The target, a beta-propeller fold lactonase family protein from Enterobacteriaceae: VYTASPESQQIHVWSLEADGKLTLVQVVDAPGQVQPMVVSPNKEFLYVGVRPEFRVLASRITPDNGALTFAGEAALPGRPTHISTDHHGRFVFSASYNQGCVSVTPLHDGLPGETITVVEGLEGCHSANISPD

The starting design, a 92-residue minibinder: GSKVEIRIKFEDEDEDDAEILVLEIEEARLDENEVILKARVSLNGKDEEDITLVIDRKKGYAEANVFGYTVFVQLVFISKDKAILFIFGYKN

Structure prediction before any mutation:
């Protein structure tokens, strides 16, 4: 059964203090079903994979309170099931299990550029036991 | 006493069919390396399941599956005094 188009998904930003007090900072509506996310190494950006239009969204994180401001996006070649960055914040890596692909989205000052698709099989071919090919 | 509620609304074209996932926070605890959230989760106003989310500094997130949804918590910042969390849900 094919799933209908996604509803708006909310991201809540909360502050928790040592005494257990939670304070709501922000509620943000995402333009799609939010999937994996990762915070950039310098904590300036949040990267979020969304579907059914497969994209990575970049939001700037306000210091001190975590508030999010949308800053950019890039298309992805498949449904993002896992997202990570390099240690220097130069790339977002996305894996798509269902489409069998890995992609790299370059970042310029934390903002996504055009995604480069890396087809499945490069890593698997290296790890596959012996086939004359 | 009073409890913190996190209400996550899911809208569709009808607006009349919005589903609301409500997390009633039973306990929220912070130390310098982790956040622990205990919550009772309901869908559209009924208490149906308890969850515990442990979000440590090393992994940086935690998730739980309830009622066909995933509740996801991303840790942004943590110290002994404060943590900043992104909390959301999505339909599986």
């Amino acid at each position: 059964v094919y799933t209908a188009s996604p509803e708006s998904q909310q991201i809540h930003v909360w502050s928790l203090e040592a005494d257990g007090k939670l304070t709501l900072v922000q509620v943000v509506d995402a333009p799609g079903q939010v999937q994996p996310m990762v915070v950039s190494p310098n904590k300036e950006f949040l990267y979020v994979g969304v579907r059914p239009e497969f994209r990575v969204l970049a939001s700037r994180i306000t210091p001190d309170n975590g508030a999010l401001t949308f800053a950019g996006e890039a298309a992805l070649p498949g449904r993002p099931t896992h997202i990570s960055t390099d240690h220097h914040g130069r790339f977002v890596f996305s894996a798509s299990y269902n489409q069998g692909c890995v992609s790299v989205t370059p970042l310029h000052d934390g903002l996504p550029g055009e995604t480069i698709t890396v087809v499945e099989g490069l890593e698997g071919c290296h790890s596959a036991n012996i086939s004359p090919d | 006493g009073s409890k913190v509620e996190i209400r996550i609304k899911f809208e569709d074209e009808d607006e009349d069919d919005a589903e609301i996932l409500v997390l009633e926070i039973e306990e929220a605890r912070l130390d310098e390396n982790e956040v622990i959230l205990k919550a009772r989760v309901s869908l559209n106003g009924k208490d149906e399941e308890d969850i515990t989310l442990v979000i440590d500094r090393k992994k940086g997130y935690a998730e739980a599956n309830v009622f066909g949804y995933t509740v996801f918590v991303q840790l942004v910042f943590i110290s002994k005094d404060k943590a900043i969390l992104f909390i959301f849900g999505y339909k599986n």

The site centered on the target strand running through H12, W14 and L16. Binder strand 7 paired with it, with backbone hydrogen bonds from A83, L85 and I87, while binder F86 nestled among target I11, V13, L46, I61 and L68. Side chains from binder strands 1 to 3 covered target W14, L16 and L22. All structures and outcomes here were computed, and none was measured.

For the binder carrying R7P, the predicted association was disfavored relative to the starting design. Binder R7 had made a backbone hydrogen bond to target H12, whereas proline kept no lasting contact and the binder docked differently. Proline lacks an amide hydrogen and fits strands poorly, which may explain the loss.

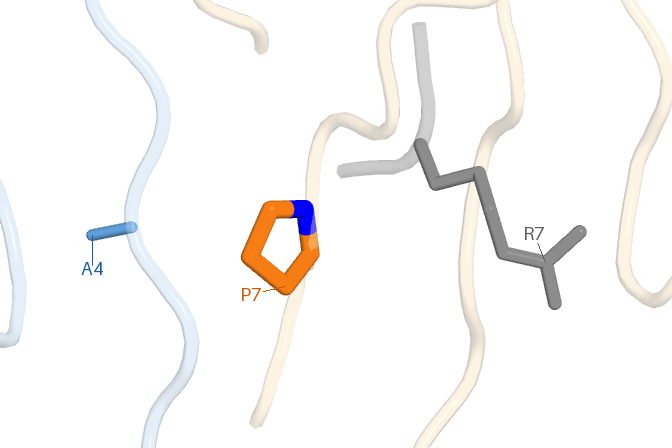
R7P near target A4, with the old binder laid onto the new pose; in close-ups the old side chain is gray, the new one orange and target residues blue. Only one of the repeated predictions is pictured each time, with dashes for its possible hydrogen bonds; the text follows the consensus of the predictions, so the two can differ.

With E5D/A28I/R29K/F72W, predicted affinity fell sharply, and the binder could not be placed reliably. Binder A28 had rested against target L22, binder E5 and R29 had only grazed the target, and F72 had made no regular contact. Isoleucine may have crowded the space that alanine filled, but no single mutation could be blamed.

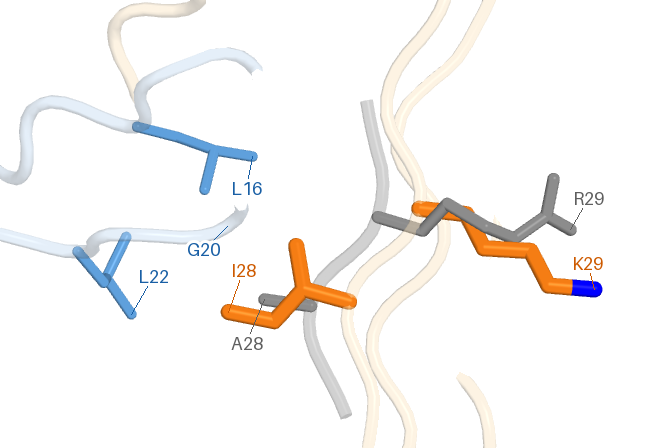
A28I and R29K with target L16, G20 and L22.

The modelled effect of Q74E was to reduce target engagement. Binder Q74 had lain against target V39, while glutamate formed a salt bridge with target K43 in a different pose. The new charge pair apparently did not make up for the arrangement it replaced.

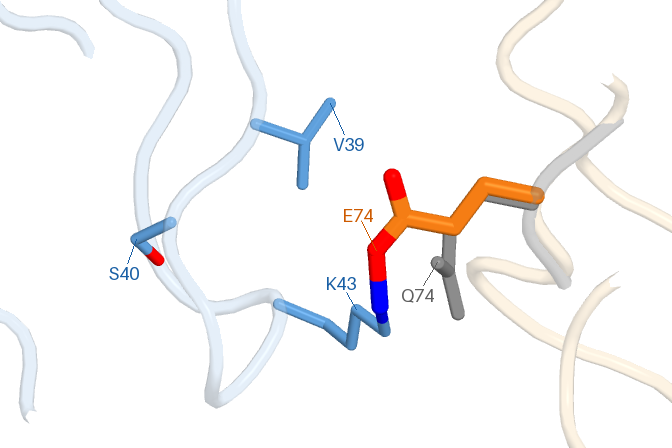
Q74E with target V39, S40 and K43, the old binder laid onto the new pose.

Relative to the running best, K91Y seemed to leave predicted complex formation unaffected. Tyrosine reached target S5, where the lysine had found no consistent partner. This contact at the binder's tail evidently added little, and the mutation was not kept.

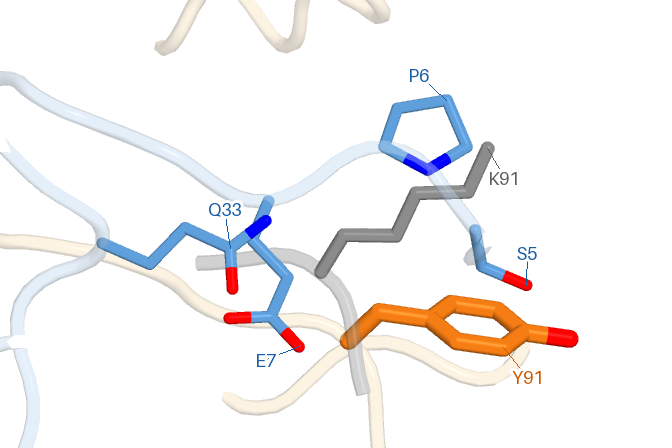
K91Y with target S5, P6, E7 and Q33.

For the Y90R design, association was computed to be less favorable than for the running best. Binder Y90 had brushed target Q9, and arginine brushed target N129 instead. The binder shifted, gaining some contacts but losing those of its I6, A28 and Q74 with target W14, L22 and V39. Those distant losses probably mattered more than the local exchange.

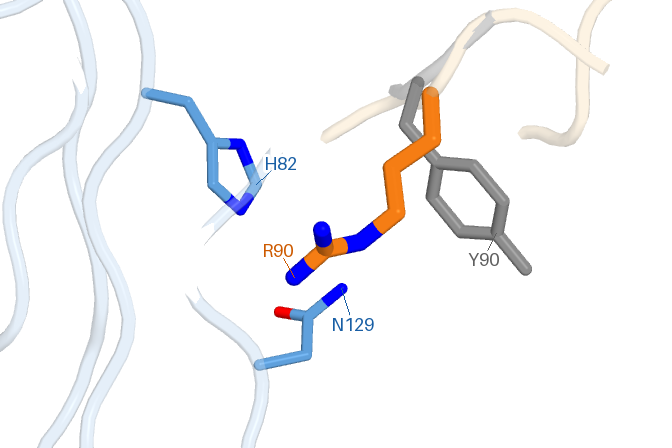
Y90R with target H82 and N129, the old binder laid onto the new pose.

Under R7E/K9D/D12V/I87D, affinity was expected to decrease greatly. In a shifted pose, binder D9 formed salt bridges with target R51 and R79 and binder V12 met target Y97, but binder E7 sat near the target's own E7, a like charge. Binder D87 kept the backbone pairing with target H12 yet lost isoleucine's contact with target W14. Repulsion and lost hydrophobic cover were both plausible costs.

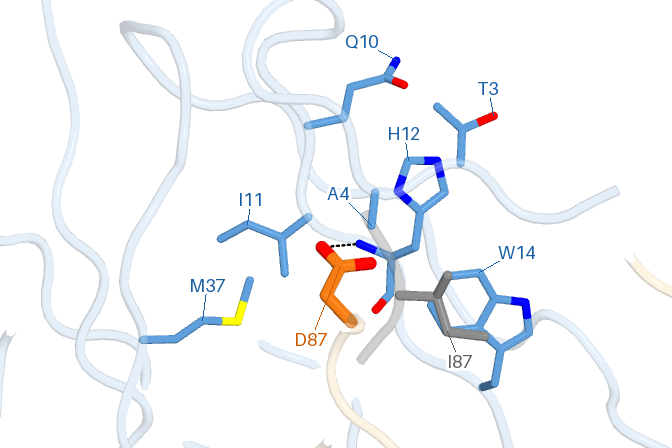
I87D with target residues including H12, W14 and M37.

F72R/V76T/K82R/F88S improved predicted target engagement and became the running best. Binder R72 lay along target M37 and hydrogen-bonded to its backbone, where phenylalanine had made no lasting contact. Binder position 76 traded target I61 for V39, and R82 preserved the lysine's hydrogen bond to the backbone of target D64. The small binder S88 only skimmed target M37, which F88 had pressed against. Arginine may have taken over that surface, although the four contributions could not be separated.

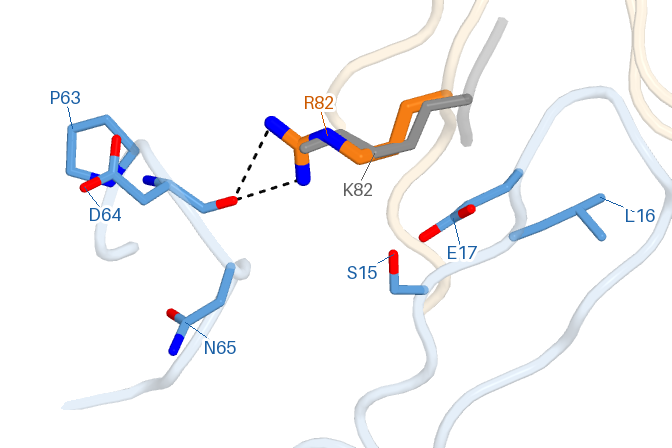
K82R with target residues including E17, D64 and N65.

Relative to the new running best, I6V/R7M/F10L/R72V strongly disfavored complex formation in the prediction. The binder adopted another pose, with its residue 6 moving from target W14 to T3, its M7 grazing target A4 and its residue 10 still unengaged. Binder V72 lost both of arginine's interactions with target M37. Valine is short and has no side-chain donor, so it may have been part of the problem.

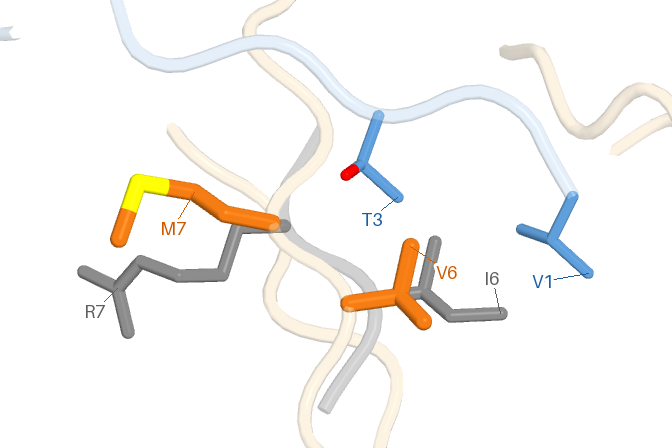
I6V and R7M with target V1 and T3, the old binder laid onto the new pose.

For the binder carrying Q74D/R82K/I84T/L85F, modelled association was heavily disfavored. Binder K82 still bonded to the backbone of target D64, and F85 added contacts with target W14 and L22. However, the shorter binder D74 and T84 lost target M37 and G66 respectively, and binder R72 also let go of M37. Thinner coverage of that methionine was one possible cause.

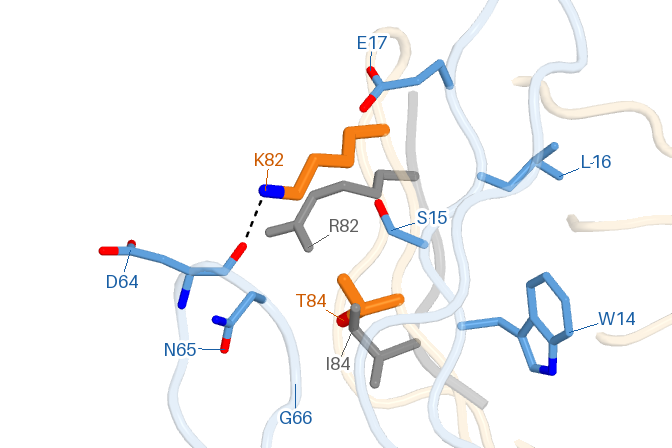
I84T and R82K with target residues including S15, D64, N65 and G66.

With K9I, predicted affinity dropped steeply. Binder K9 had only skimmed target S8 and Q10, while isoleucine settled against target A4. Elsewhere a few contacts appeared, and binder L30 lost target E17. These changes did not explain so large a drop.

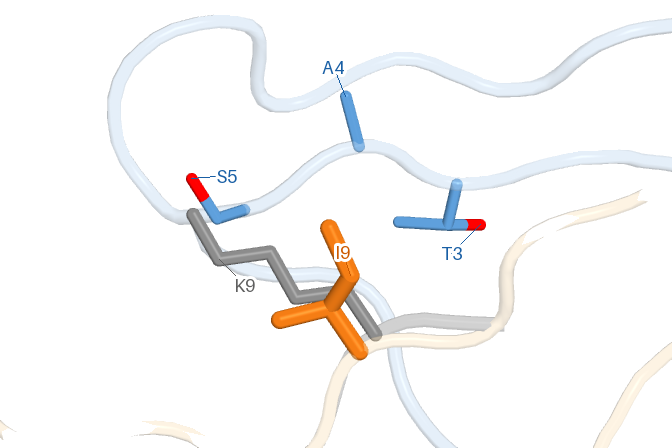
K9I with target T3, A4 and S5, the old binder laid onto the new pose.

The computed effect of V4W/L75W/S88L/K91M was a large reduction in engagement. Binder W4 added a hydrogen bond to the backbone of target L22, and L88 made firmer contact with target V34 and M37, while W75 and M91 stayed marginal. Meanwhile, binder A28, V35 and Q74 lost target L22, L16 and V39. The added bulk may have pried existing contacts apart.

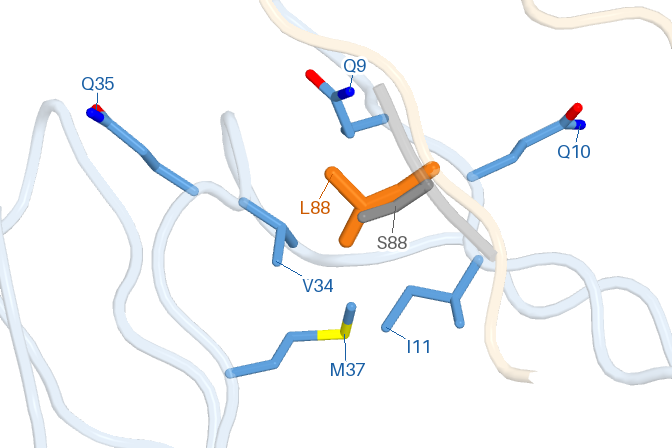
S88L with target residues including V34, Q35 and M37.

Relative to the running best, L30K/Y69G/L85A/F86W was predicted to disfavor complex formation severely, and no trustworthy docking emerged. Binder L30 had covered target L16, L85 had paired with target W14, and F86 had filled a hydrophobic pocket, while Y69 lay off the interface. Tryptophan may have overfilled the pocket, though the new charge or a destabilized binder sheet could also have been responsible.

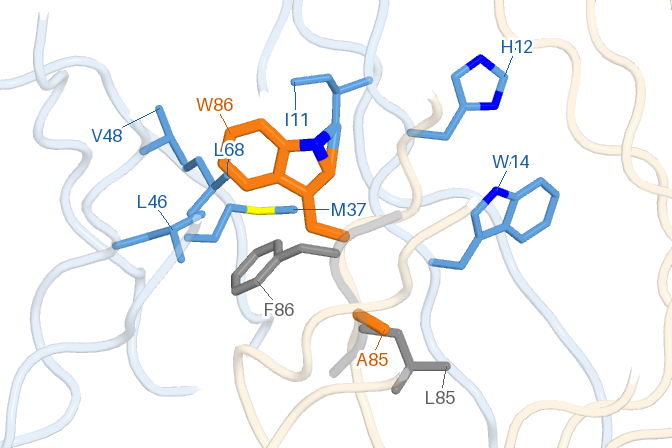
F86W and L85A with target residues including W14, M37, L46 and L68.

For the K9M/V35F/L85P/K91N design, predicted association was far less favorable, again without a dependable placement. Binder V35 had touched target L16, and the two lysines had contributed little direct contact. Proline at binder position 85 could not donate a backbone hydrogen bond to target W14, making it a likely but unproven culprit.

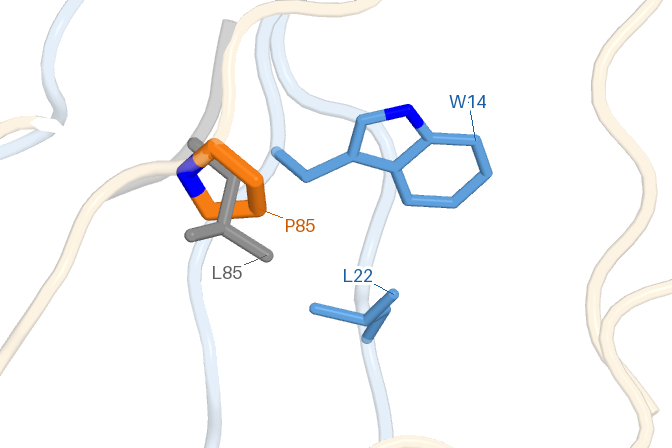
L85P with target W14 and L22.

With L30I, affinity was expected to decrease sharply. Like the leucine, binder I30 contacted target L16 and E17, and it added target A18, but the overall pose changed. The local contacts offered no explanation, although moving the side chain's branch closer to the backbone may have altered the fit.

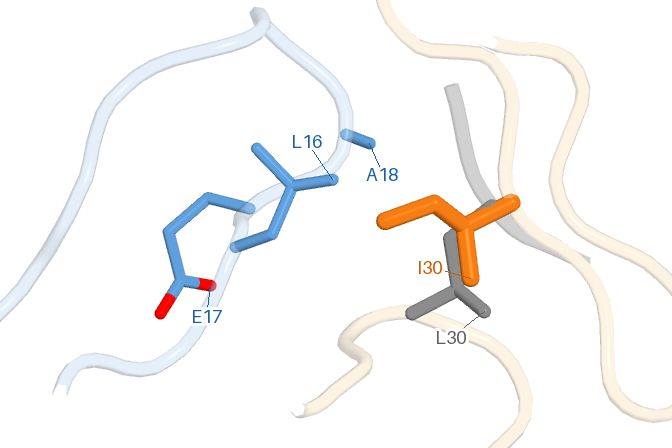
L30I with target L16, E17 and A18, the old binder laid onto the new pose.

I78F improved modelled target engagement and was carried forward as the running best. Isoleucine in this binder loop had made no persistent contact, whereas phenylalanine lay against target K43, I61, P63 and D64. Its broad ring probably suited the nonpolar surface offered by the isoleucine, proline and lysine stem. Binder F77 and G89 also gained backbone hydrogen bonds to target K43 and Q9, and binder R82 gained a salt bridge with target E17, while binder L30 and F86 each gave up a contact.

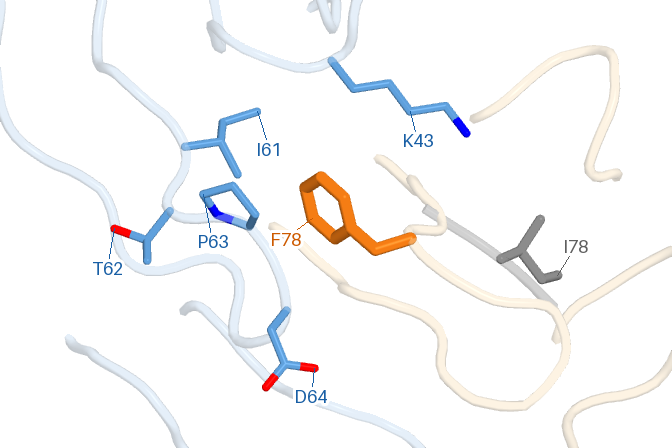
I78F with target K43, I61, P63 and D64, the old binder laid onto the new pose.

Relative to this running best, K9P strongly disfavored predicted complex formation. The lysine's light contact with target Q9 and Q10 vanished, and the binder docked differently. Proline may have distorted binder strand 1, but aspartate, isoleucine and methionine here had also appeared in much poorer designs, hinting that lysine itself mattered in a way its contacts did not reveal.

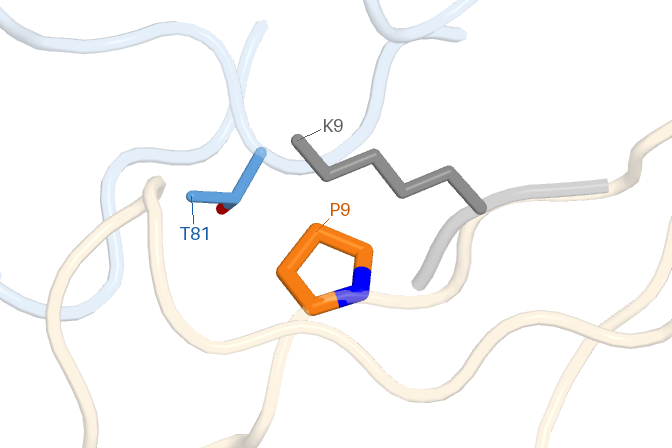
K9P near target T81, the old binder laid onto the new pose.

For the binder carrying T76I, computed association was greatly disfavored. Binder T76 had touched target V39, and isoleucine also reached target K43 and I61, in a changed pose. Binder F78 had already been using those two residues, so the larger side chain may have competed for the same space.

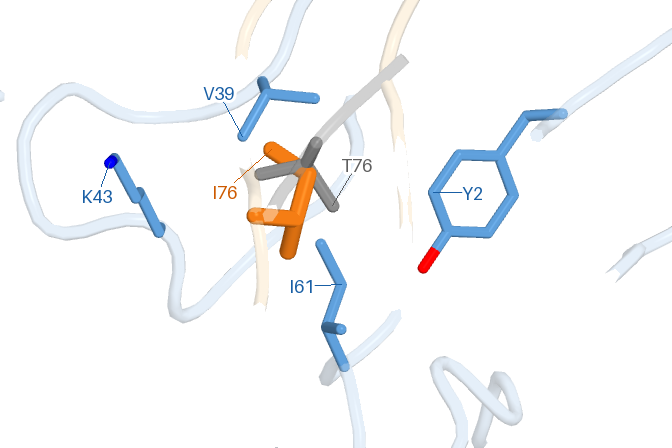
T76I with target Y2, V39, K43 and I61.

With K91R, predicted affinity stayed put. Binder K91 by now made a backbone hydrogen bond to target R51, and arginine kept it while adding one to target Q33. As with tyrosine earlier, extra contact at the tail seemed to bring little, and lysine was retained.

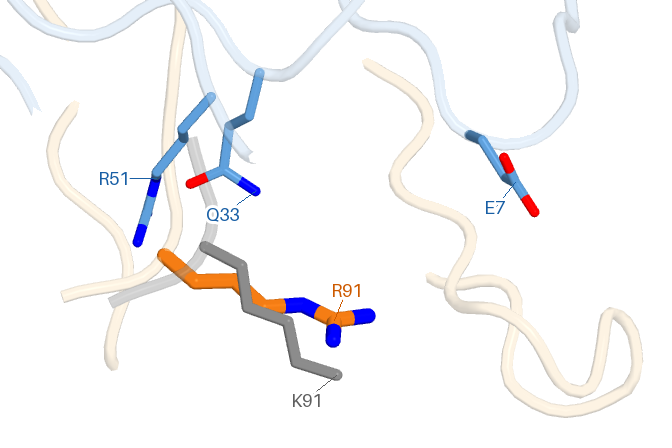
K91R with target E7, Q33 and R51.

The predicted effect of R82V was a severe loss of engagement, with no credible arrangement of the complex. Binder R82 had formed salt bridges with target E17 and D64, which a short, neutral valine could not replace. Since lysine had also reached D64 in earlier designs, a long, positive side chain appeared to be important here.

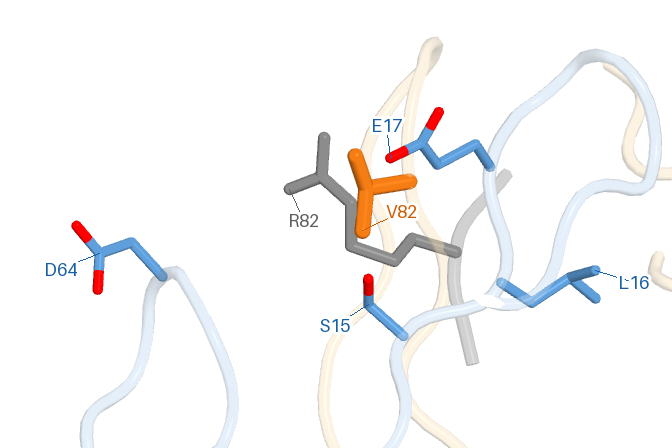
R82V with target S15, L16, E17 and D64.

The best design overall carried F72R/V76T/I78F/K82R/F88S and was predicted, with a confident interface, to bind far better than the start.

Its sequence: GSKVEIRIKFEDEDEDDAEILVLEIEEARLDENEVILKARVSLNGKDEEDITLVIDRKKGYAEANVFGYTVRVQLTFFSKDRAILFISGYKN

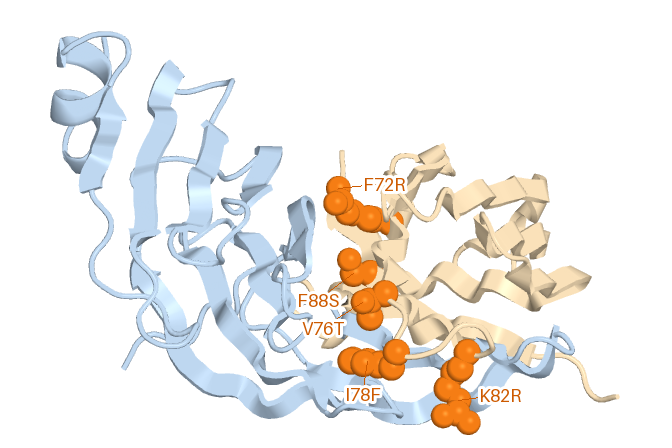
The whole final complex, with the target pale blue, the binder pale orange and side chains that differ from the start as orange spheres.

The predictions favored a binder whose residues 83, 85 and 87 paired, backbone to backbone, with target L16, W14 and H12. Around that strand, the best design kept binder F86 in the pocket lined by target V13, M37, L46 and L68, and modest hydrophobic side chains, including binder L30, over target W14, L16 and L22. The clearest preferences were for an aromatic ring at binder 78, against target K43, I61 and P63, and a long, positive side chain at binder 82, between target E17 and D64. Binder R72, T76 and S88 were favored as part of a group, lining target M37, V39 and V34 alongside a neutral Q74.

The predictions argued against proline in binder strands 1 and 7, an acid at binder 74, isoleucine at binder 30 or 76, and replacing binder K9 or Y90. Binder 91 accepted tyrosine or arginine without benefit. Added contacts seemed most useful when they covered free target surface and left the strand pairing and its neighbors in place.